User: An arginine near the N-terminus of my target, the transcriptional regulator BlaI from Microbacteriaceae, stands out where a loop meets a helix. What happens when a nanobody designed against that site is mutated?

Target: MTPSRNRGELEAAIMDILWASETGLTAKDVQARFSENIPAITTLITVLDRMCAKGQVSKSASGGRSFVFSATSNKVDHVTGLMKNALLSADDHMAALLHFAGTLSEDDRAFLRKAIDNS

Starting nanobody: QVQLVESGGGLVQAGGSLRLSCVVSGSVSRILASGWYRQAPGKQRELVAAITDLGSLYYVDSVKGRFTISKDNAKKTVYLQMNSLKPEDTADYFCNLLLDGDDYTMVWGQGTQVTVSS

Predicted complex (target, then binder):
Amino acid sequence: MTPSRNRGELEAAIMDILWASETGLTAKDVQARFSENIPAITTLITVLDRMCAKGQVSKSASGGRSFVFSATSNKVDHVTGLMKNALLSADDHMAALLHFAGTLSEDDRAFLRKAIDNS
Amino acid sequence: QVQLVESGGGLVQAGGSLRLSCVVSGSVSRILASGWYRQAPGKQRELVAAITDLGSLYYVDSVKGRFTISKDNAKKTVYLQMNSLKPEDTADYFCNLLLDGDDYTMVWGQGTQVTVSS
């Protein structure tokens, strides 16, 4: 039994679509980029509206026609923000950092070490 | 269970007006959006108008300025006021609700036919 998308999965899919686009997209443009479990237009308009209220997405009127939606930040900045918030929520920041470093691949660990050393 | 009963369709001359109503009955969770879709013969179903629980409005370009979506929460009714009707507005019109839930559940009405004669 294949589960349908929950709210978090749909929002993540929309963000990936917006990040992949160099220009803003209408709700219909966003819909066209789904290949399966295609959300209805009403659903996309509603979710985009809520994402705008949360500051994840901005909307503008394009030529007085349909609204155009864009991500408010790029994916790197978004992910960096999530990582910072997770770290700040930890009681022991040093323990959290040490454990996180231990989960990295060898390549990522080597890259992080170089980035820190050159800062 | 949620039931949607549409009314107000019919035959009207070009330039005329109709008001569609959609009465919502049964046990309903929070309504996140209400909308009207239409489907003309040989065409895909399209969203005509929607109103979200945050107050945002959507209209397809072809009806902007002529159609108005509204709701009356006390009567649990969604309306579509259609003015300055054109023959290309001829279609089956369907009421639709988006309900709060883990998966964004959609509910559809049975539809009401609108025919605009020239």

Expert: Every structure and outcome here is computed from predictions of the interface, not measured. That arginine, BlaI's Arg7, faces the nanobody's CDR3 loop, while CDR2 meets a helix carrying BlaI's Asp49 and Arg50. Numbering is sequential along each chain, with no antibody scheme, and all mutations are in the nanobody.

User: Is the mutant with arginine in place of Thr52 predicted to bind more strongly?

Expert: No, it is predicted to bind far more weakly. Thr52 in CDR2 hydrogen-bonds to BlaI's Asp49. Arginine offers a complementary charge but may be too long for the space, though the mutant cannot be placed reliably enough to tell.

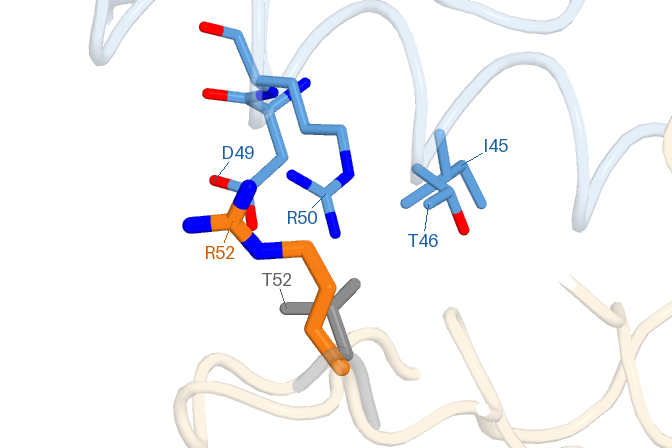
Arginine (orange) in place of Thr52 (gray), overlaid on the earlier pose, with BlaI's Ile45, Thr46, Asp49 and Arg50 (blue). Throughout, dashed lines are the polar contacts of just the one model drawn; the text follows the consensus of the predictions, so the two can differ.

User: Is tyrosine in place of Asp100 bad news for binding?

Expert: Yes, predicted binding suffers. Asp100 in CDR3 forms a salt bridge with BlaI's Arg7. The mutant's pose is uncertain, but losing that charge pairing is a plausible cause.

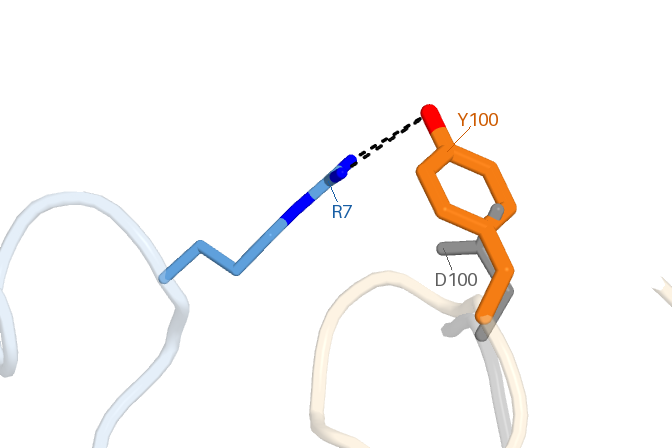
Tyrosine in place of Asp100, with BlaI's Arg7.

User: What would you expect from glutamate in place of Leu54 and glycine in place of Asp100?

Expert: Much weaker predicted binding. Leu54 in CDR2 rests against BlaI's Asp49 and Arg50. Glutamate could repel that aspartate, and glycine cannot keep the salt bridge to BlaI's Arg7. No dependable pose emerges, and the two effects cannot be separated.

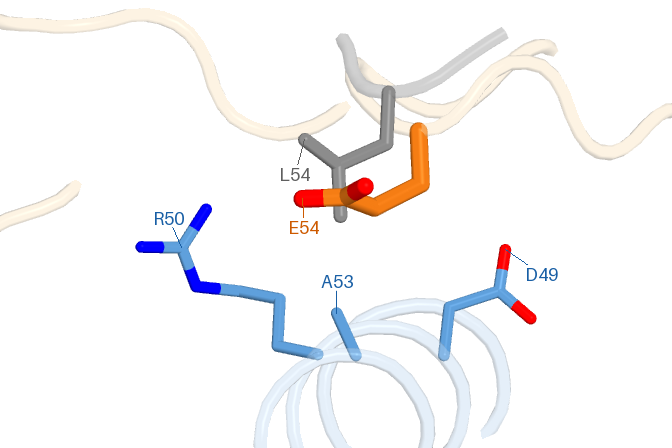
Glutamate in place of Leu54, with BlaI's Asp49, Arg50 and Ala53.

User: Will BlaI be bound less tightly with arginine in place of Tyr58 and valine in place of Tyr104?

Expert: Yes, far less tightly, by prediction. Tyr58 in CDR2 lies against BlaI's Ile45. Tyr104 in CDR3 covers BlaI's Arg7, Leu10, Thr43 and Val47 and hydrogen-bonds to that arginine. The new contacts are unclear, but removing both rings probably sacrifices substantial packing.

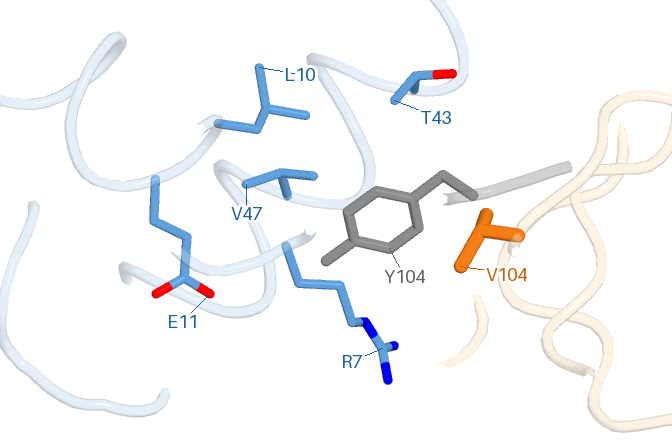
Valine in place of Tyr104, overlaid on the earlier pose, with BlaI's Arg7, Leu10, Thr43 and Val47.

User: Do tyrosines in place of Thr52 and Asp102 strengthen predicted binding?

Expert: No, it comes out far weaker, with no trustworthy pose. A bulky ring may not fit where Thr52 bonds to BlaI's Asp49. Asp102 in CDR3 holds BlaI's Arg7 backbone to backbone, which tyrosine could in principle also do.

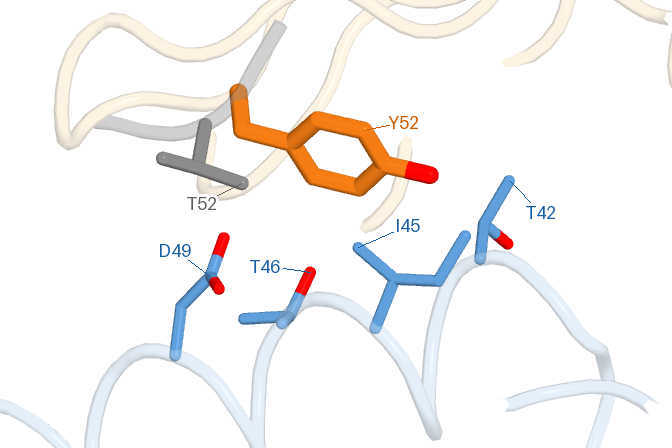
Tyrosine in place of Thr52, with BlaI's Thr42, Ile45, Thr46 and Asp49.

User: Does glutamate in place of Asp102 hurt binding?

Expert: No, the prediction is neutral. The backbone bond to BlaI's Arg7 survives, apparently indifferent to the longer side chain. The starting nanobody remains the best design so far.

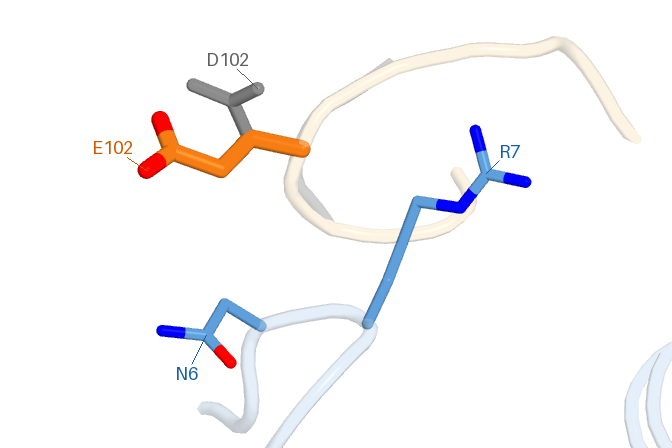
Glutamate in place of Asp102, with BlaI's Asn6 and Arg7.

User: What should valine in place of Leu54 and isoleucine in place of Leu57 do?

Expert: They are expected to weaken binding. Leu57 in CDR2 only grazes BlaI's Phe67, whereas Leu54 leans on BlaI's Asp49 and Arg50. The shorter valine may lose that reach, but the pose is unresolved and either mutation could be responsible.

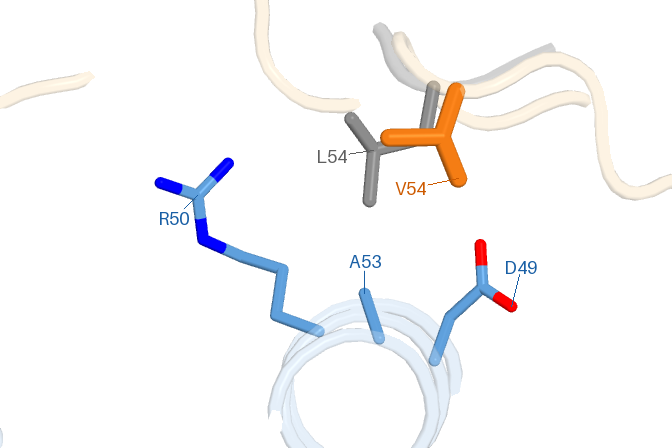
Valine in place of Leu54, with BlaI's Asp49, Arg50 and Ala53.

User: Will tyrosine in place of Asp103 loosen the hold on BlaI?

Expert: No, it tightens the predicted hold. Asp103 in CDR3 merely brushes BlaI's Ser4, Arg5 and Asn6, while tyrosine settles against them and neighbouring Pro3. The broad ring probably gives this loop more surface to rest on. This mutant becomes the best design so far.

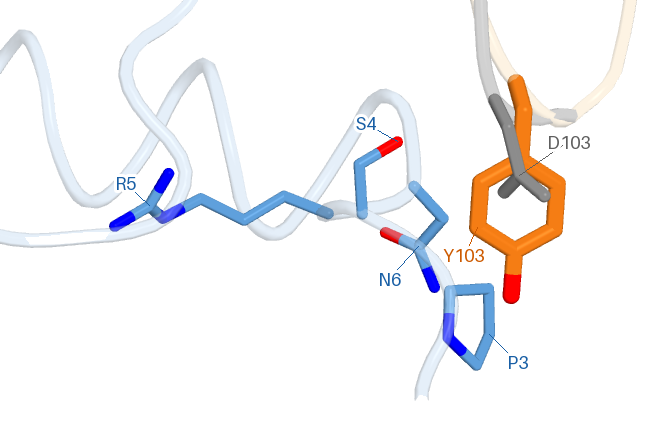
Tyrosine in place of Asp103, with BlaI's Pro3, Ser4, Arg5 and Asn6.

User: Is binding stronger with threonine in place of Ala33 and glutamate in place of Met106?

Expert: Yes, modelled binding is stronger, and both carry forward. In CDR1, Ala33's packing against BlaI's Thr46 gives way to a hydrogen bond. In CDR3, Met106 touches BlaI's Ala40, whereas glutamate hydrogen-bonds to BlaI's Thr42, which the nanobody's Leu47 now also contacts. Polar groups seem to suit these threonines, though neither mutation can be credited alone.

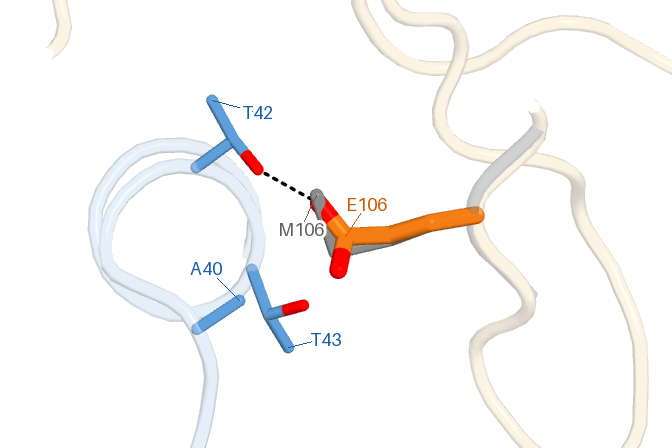
Glutamate in place of Met106, with BlaI's Ala40, Thr42 and Thr43.

User: Is tryptophan in place of Leu57 bad news?

Expert: Yes, computed binding falls. Like leucine, tryptophan hardly reaches BlaI's Phe67, and the nanobody's Lys64 loses a hydrogen bond to the backbone of BlaI's Arg65. The contacts at the mutated position do not explain the decline.

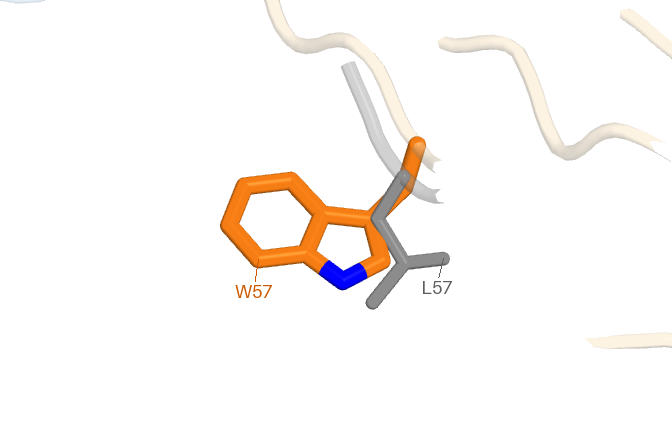
Tryptophan in place of Leu57, with no BlaI residue close enough to draw.

User: What do you expect of isoleucine in place of Leu98 and glutamate in place of Asp102?

Expert: Much stronger predicted binding, making this the best design so far. Ile98 in CDR3 keeps leucine's contacts with BlaI's Thr43 and Thr46 and adds Thr42. The nanobody's Thr33 also reaches that threonine, and its Tyr37 gains hydrogen bonds to the backbone of BlaI's Ile41 and Thr42, although its Leu47 and Glu106 lose contacts with the latter. Glu102 keeps the same backbone bond and is neutral alone, so isoleucine's branched shape probably drives the gain.

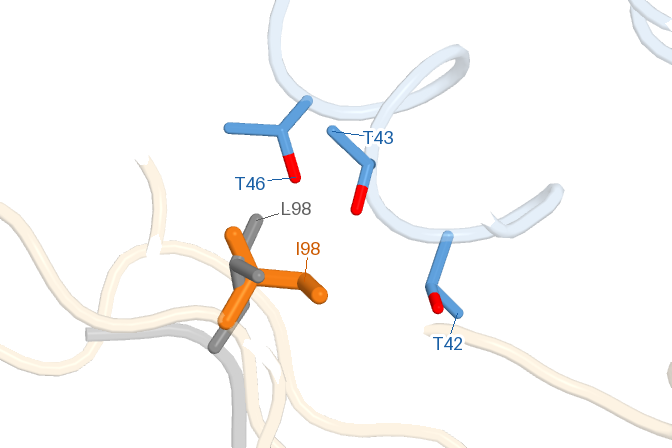
Isoleucine in place of Leu98, with BlaI's Thr42, Thr43 and Thr46.

User: Will BlaI be held less tightly with glutamate in place of Thr33?

Expert: Yes, far less tightly in the prediction. Glutamate still touches BlaI's Thr42 and bonds to its Thr46, even adding a backbone bond there. However, the nanobody's Tyr37 loses its bonds to BlaI's backbone, and its Tyr58 loses one to BlaI's Asp49. The longer, charged side chain may unsettle the surrounding fit.

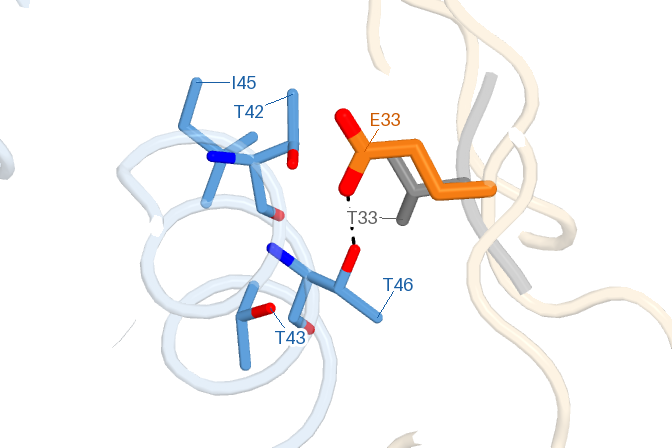
Glutamate in place of Thr33, with BlaI's Thr42, Thr43, Ile45 and Thr46.

User: Do aspartate in place of Thr33 and histidine in place of Ser56 give stronger binding?

Expert: No, predicted binding is far weaker. Thr33 meets BlaI's Thr42 and Thr46, and Ser56 in CDR2 hydrogen-bonds to BlaI's Asp49 and Lys59. A buried charge or a crowded ring could be at fault, but there is no reliable pose to check.

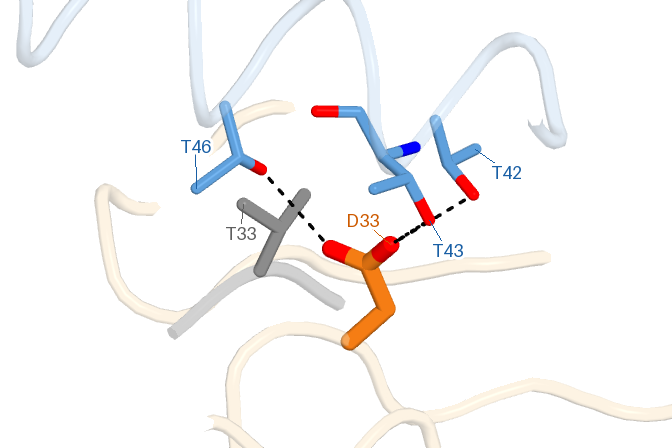
Aspartate in place of Thr33, with BlaI's Thr42, Thr43 and Thr46.

User: Does binding suffer with asparagine in place of Arg30 and glycine in place of Ser56?

Expert: No, it is predicted to stay about level. Arg30 in CDR1 sits near BlaI's like-charged Arg50, while asparagine makes no lasting contact. Glycine gives up the bonds to BlaI's Asp49 and Lys59. Relieved repulsion may offset that loss, or both may matter little. Neither mutation is kept.

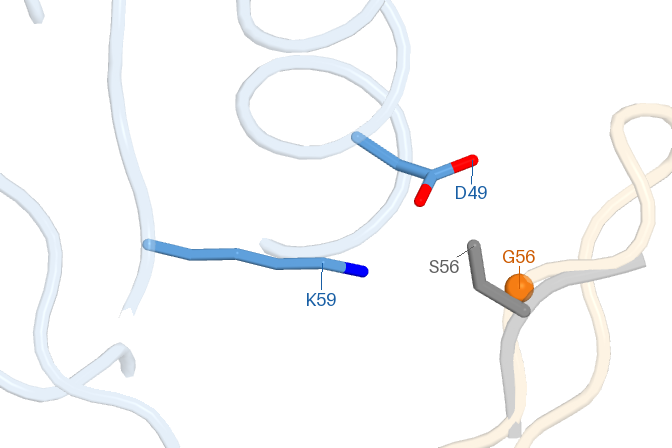
Glycine in place of Ser56, with BlaI's Asp49 and Lys59.

User: What would valine in place of Leu32 and tyrosine in place of Glu102 do?

Expert: Little to predicted binding, so neither is kept. Val32 in CDR1 retains contact with BlaI's Thr46 and adds Arg50. Tyr102 preserves the backbone bond and adds packing and a hydrogen bond with BlaI's Asn6. The nanobody's Ile98 loses BlaI's Thr46, however, perhaps cancelling the gains.

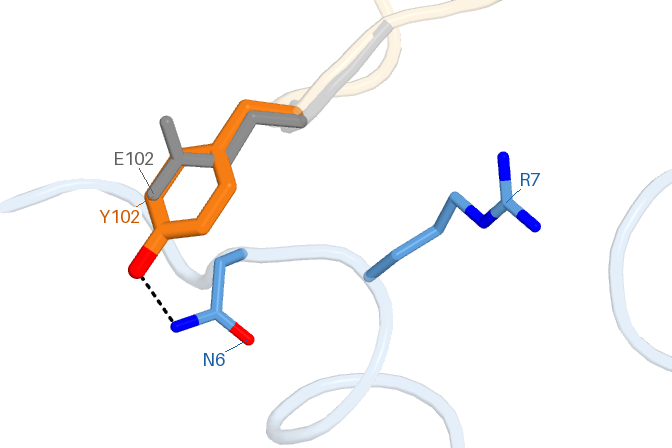
Tyrosine in place of Glu102, with BlaI's Asn6 and Arg7.

User: Will aspartate in place of Glu102 loosen binding?

Expert: No, it is modelled as about equally tight. The backbone bond to BlaI's Arg7 persists, and this reversal supports Ile98 as the source of the earlier gain. Glu102 stays.

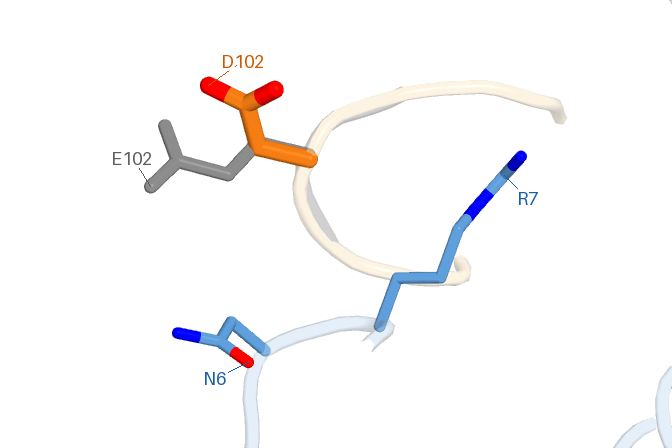
Aspartate in place of Glu102, with BlaI's Asn6 and Arg7.

User: Is binding stronger with alanine in place of Leu32 and threonine in place of Tyr103?

Expert: No, the prediction is comparable, and neither is adopted. The smaller side chains only skim BlaI's Thr46 and N-terminal loop, where their predecessors pack. The nanobody's Asp100 gains a salt bridge and its Tyr104 a hydrogen bond to BlaI's Arg50, which may compensate.

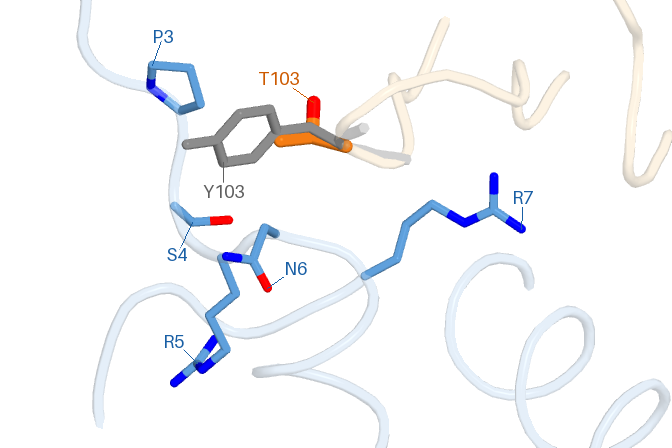
Threonine in place of Tyr103, with BlaI's Pro3 through Arg7.

User: Are arginine in place of Tyr58 and methionine in place of Glu106 bad news?

Expert: Yes, predicted binding drops sharply. Tyr58 lies against BlaI's Ile45, Phe67 and Phe69 and hydrogen-bonds to its Asp49 and Lys59; arginine keeps only the Ile45 contact. Methionine still touches BlaI's Ala40 but loses glutamate's bonds to that residue's backbone and BlaI's Thr43. Both losses could contribute.

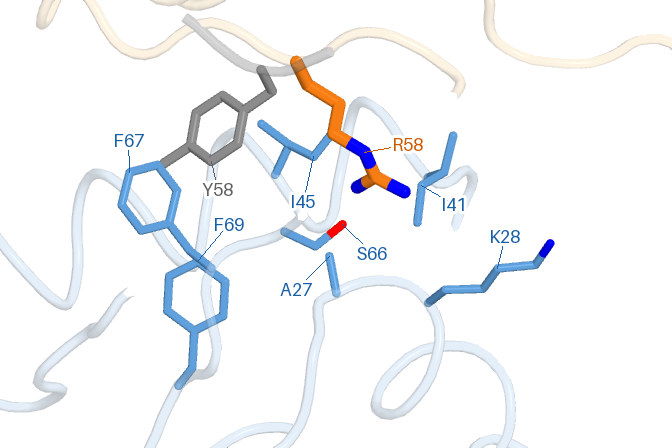
Arginine in place of Tyr58, with BlaI's Ile45, Phe67 and Phe69.

User: Which design is best overall, and what does this target want?

Expert: The one carrying Thr33, Ile98, Glu102, Tyr103 and Glu106, predicted to bind far better than the start: QVQLVESGGGLVQAGGSLRLSCVVSGSVSRILTSGWYRQAPGKQRELVAAITDLGSLYYVDSVKGRFTISKDNAKKTVYLQMNSLKPEDTADYFCNLILDGEYYTEVWGQGTQVTVSS

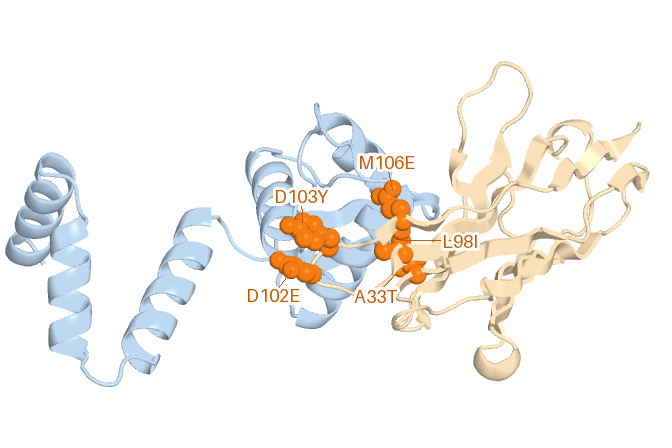
The final complex, with BlaI pale blue, the nanobody pale orange and its mutated side chains as orange spheres.

The predictions favor a close fit around BlaI's Thr42, Thr43 and Thr46, supplied by the nanobody's branched Ile98 and hydrogen-bonding Thr33, Tyr37 and Glu106. Around BlaI's Arg7, they favor an acid at nanobody position 100 and tyrosine at 103, and probably at 104. Position 102 bonds through its backbone and accepts several side chains. In CDR2, they favor a small polar residue at 52 facing BlaI's Asp49 and, judging from paired mutations, leucine at 54 and tyrosine at 58.

They disfavor bulk at nanobody position 52, acids at 33, tryptophan at 57 and losing the charge at 100. Added contacts count for little when they appear to disturb the fit elsewhere.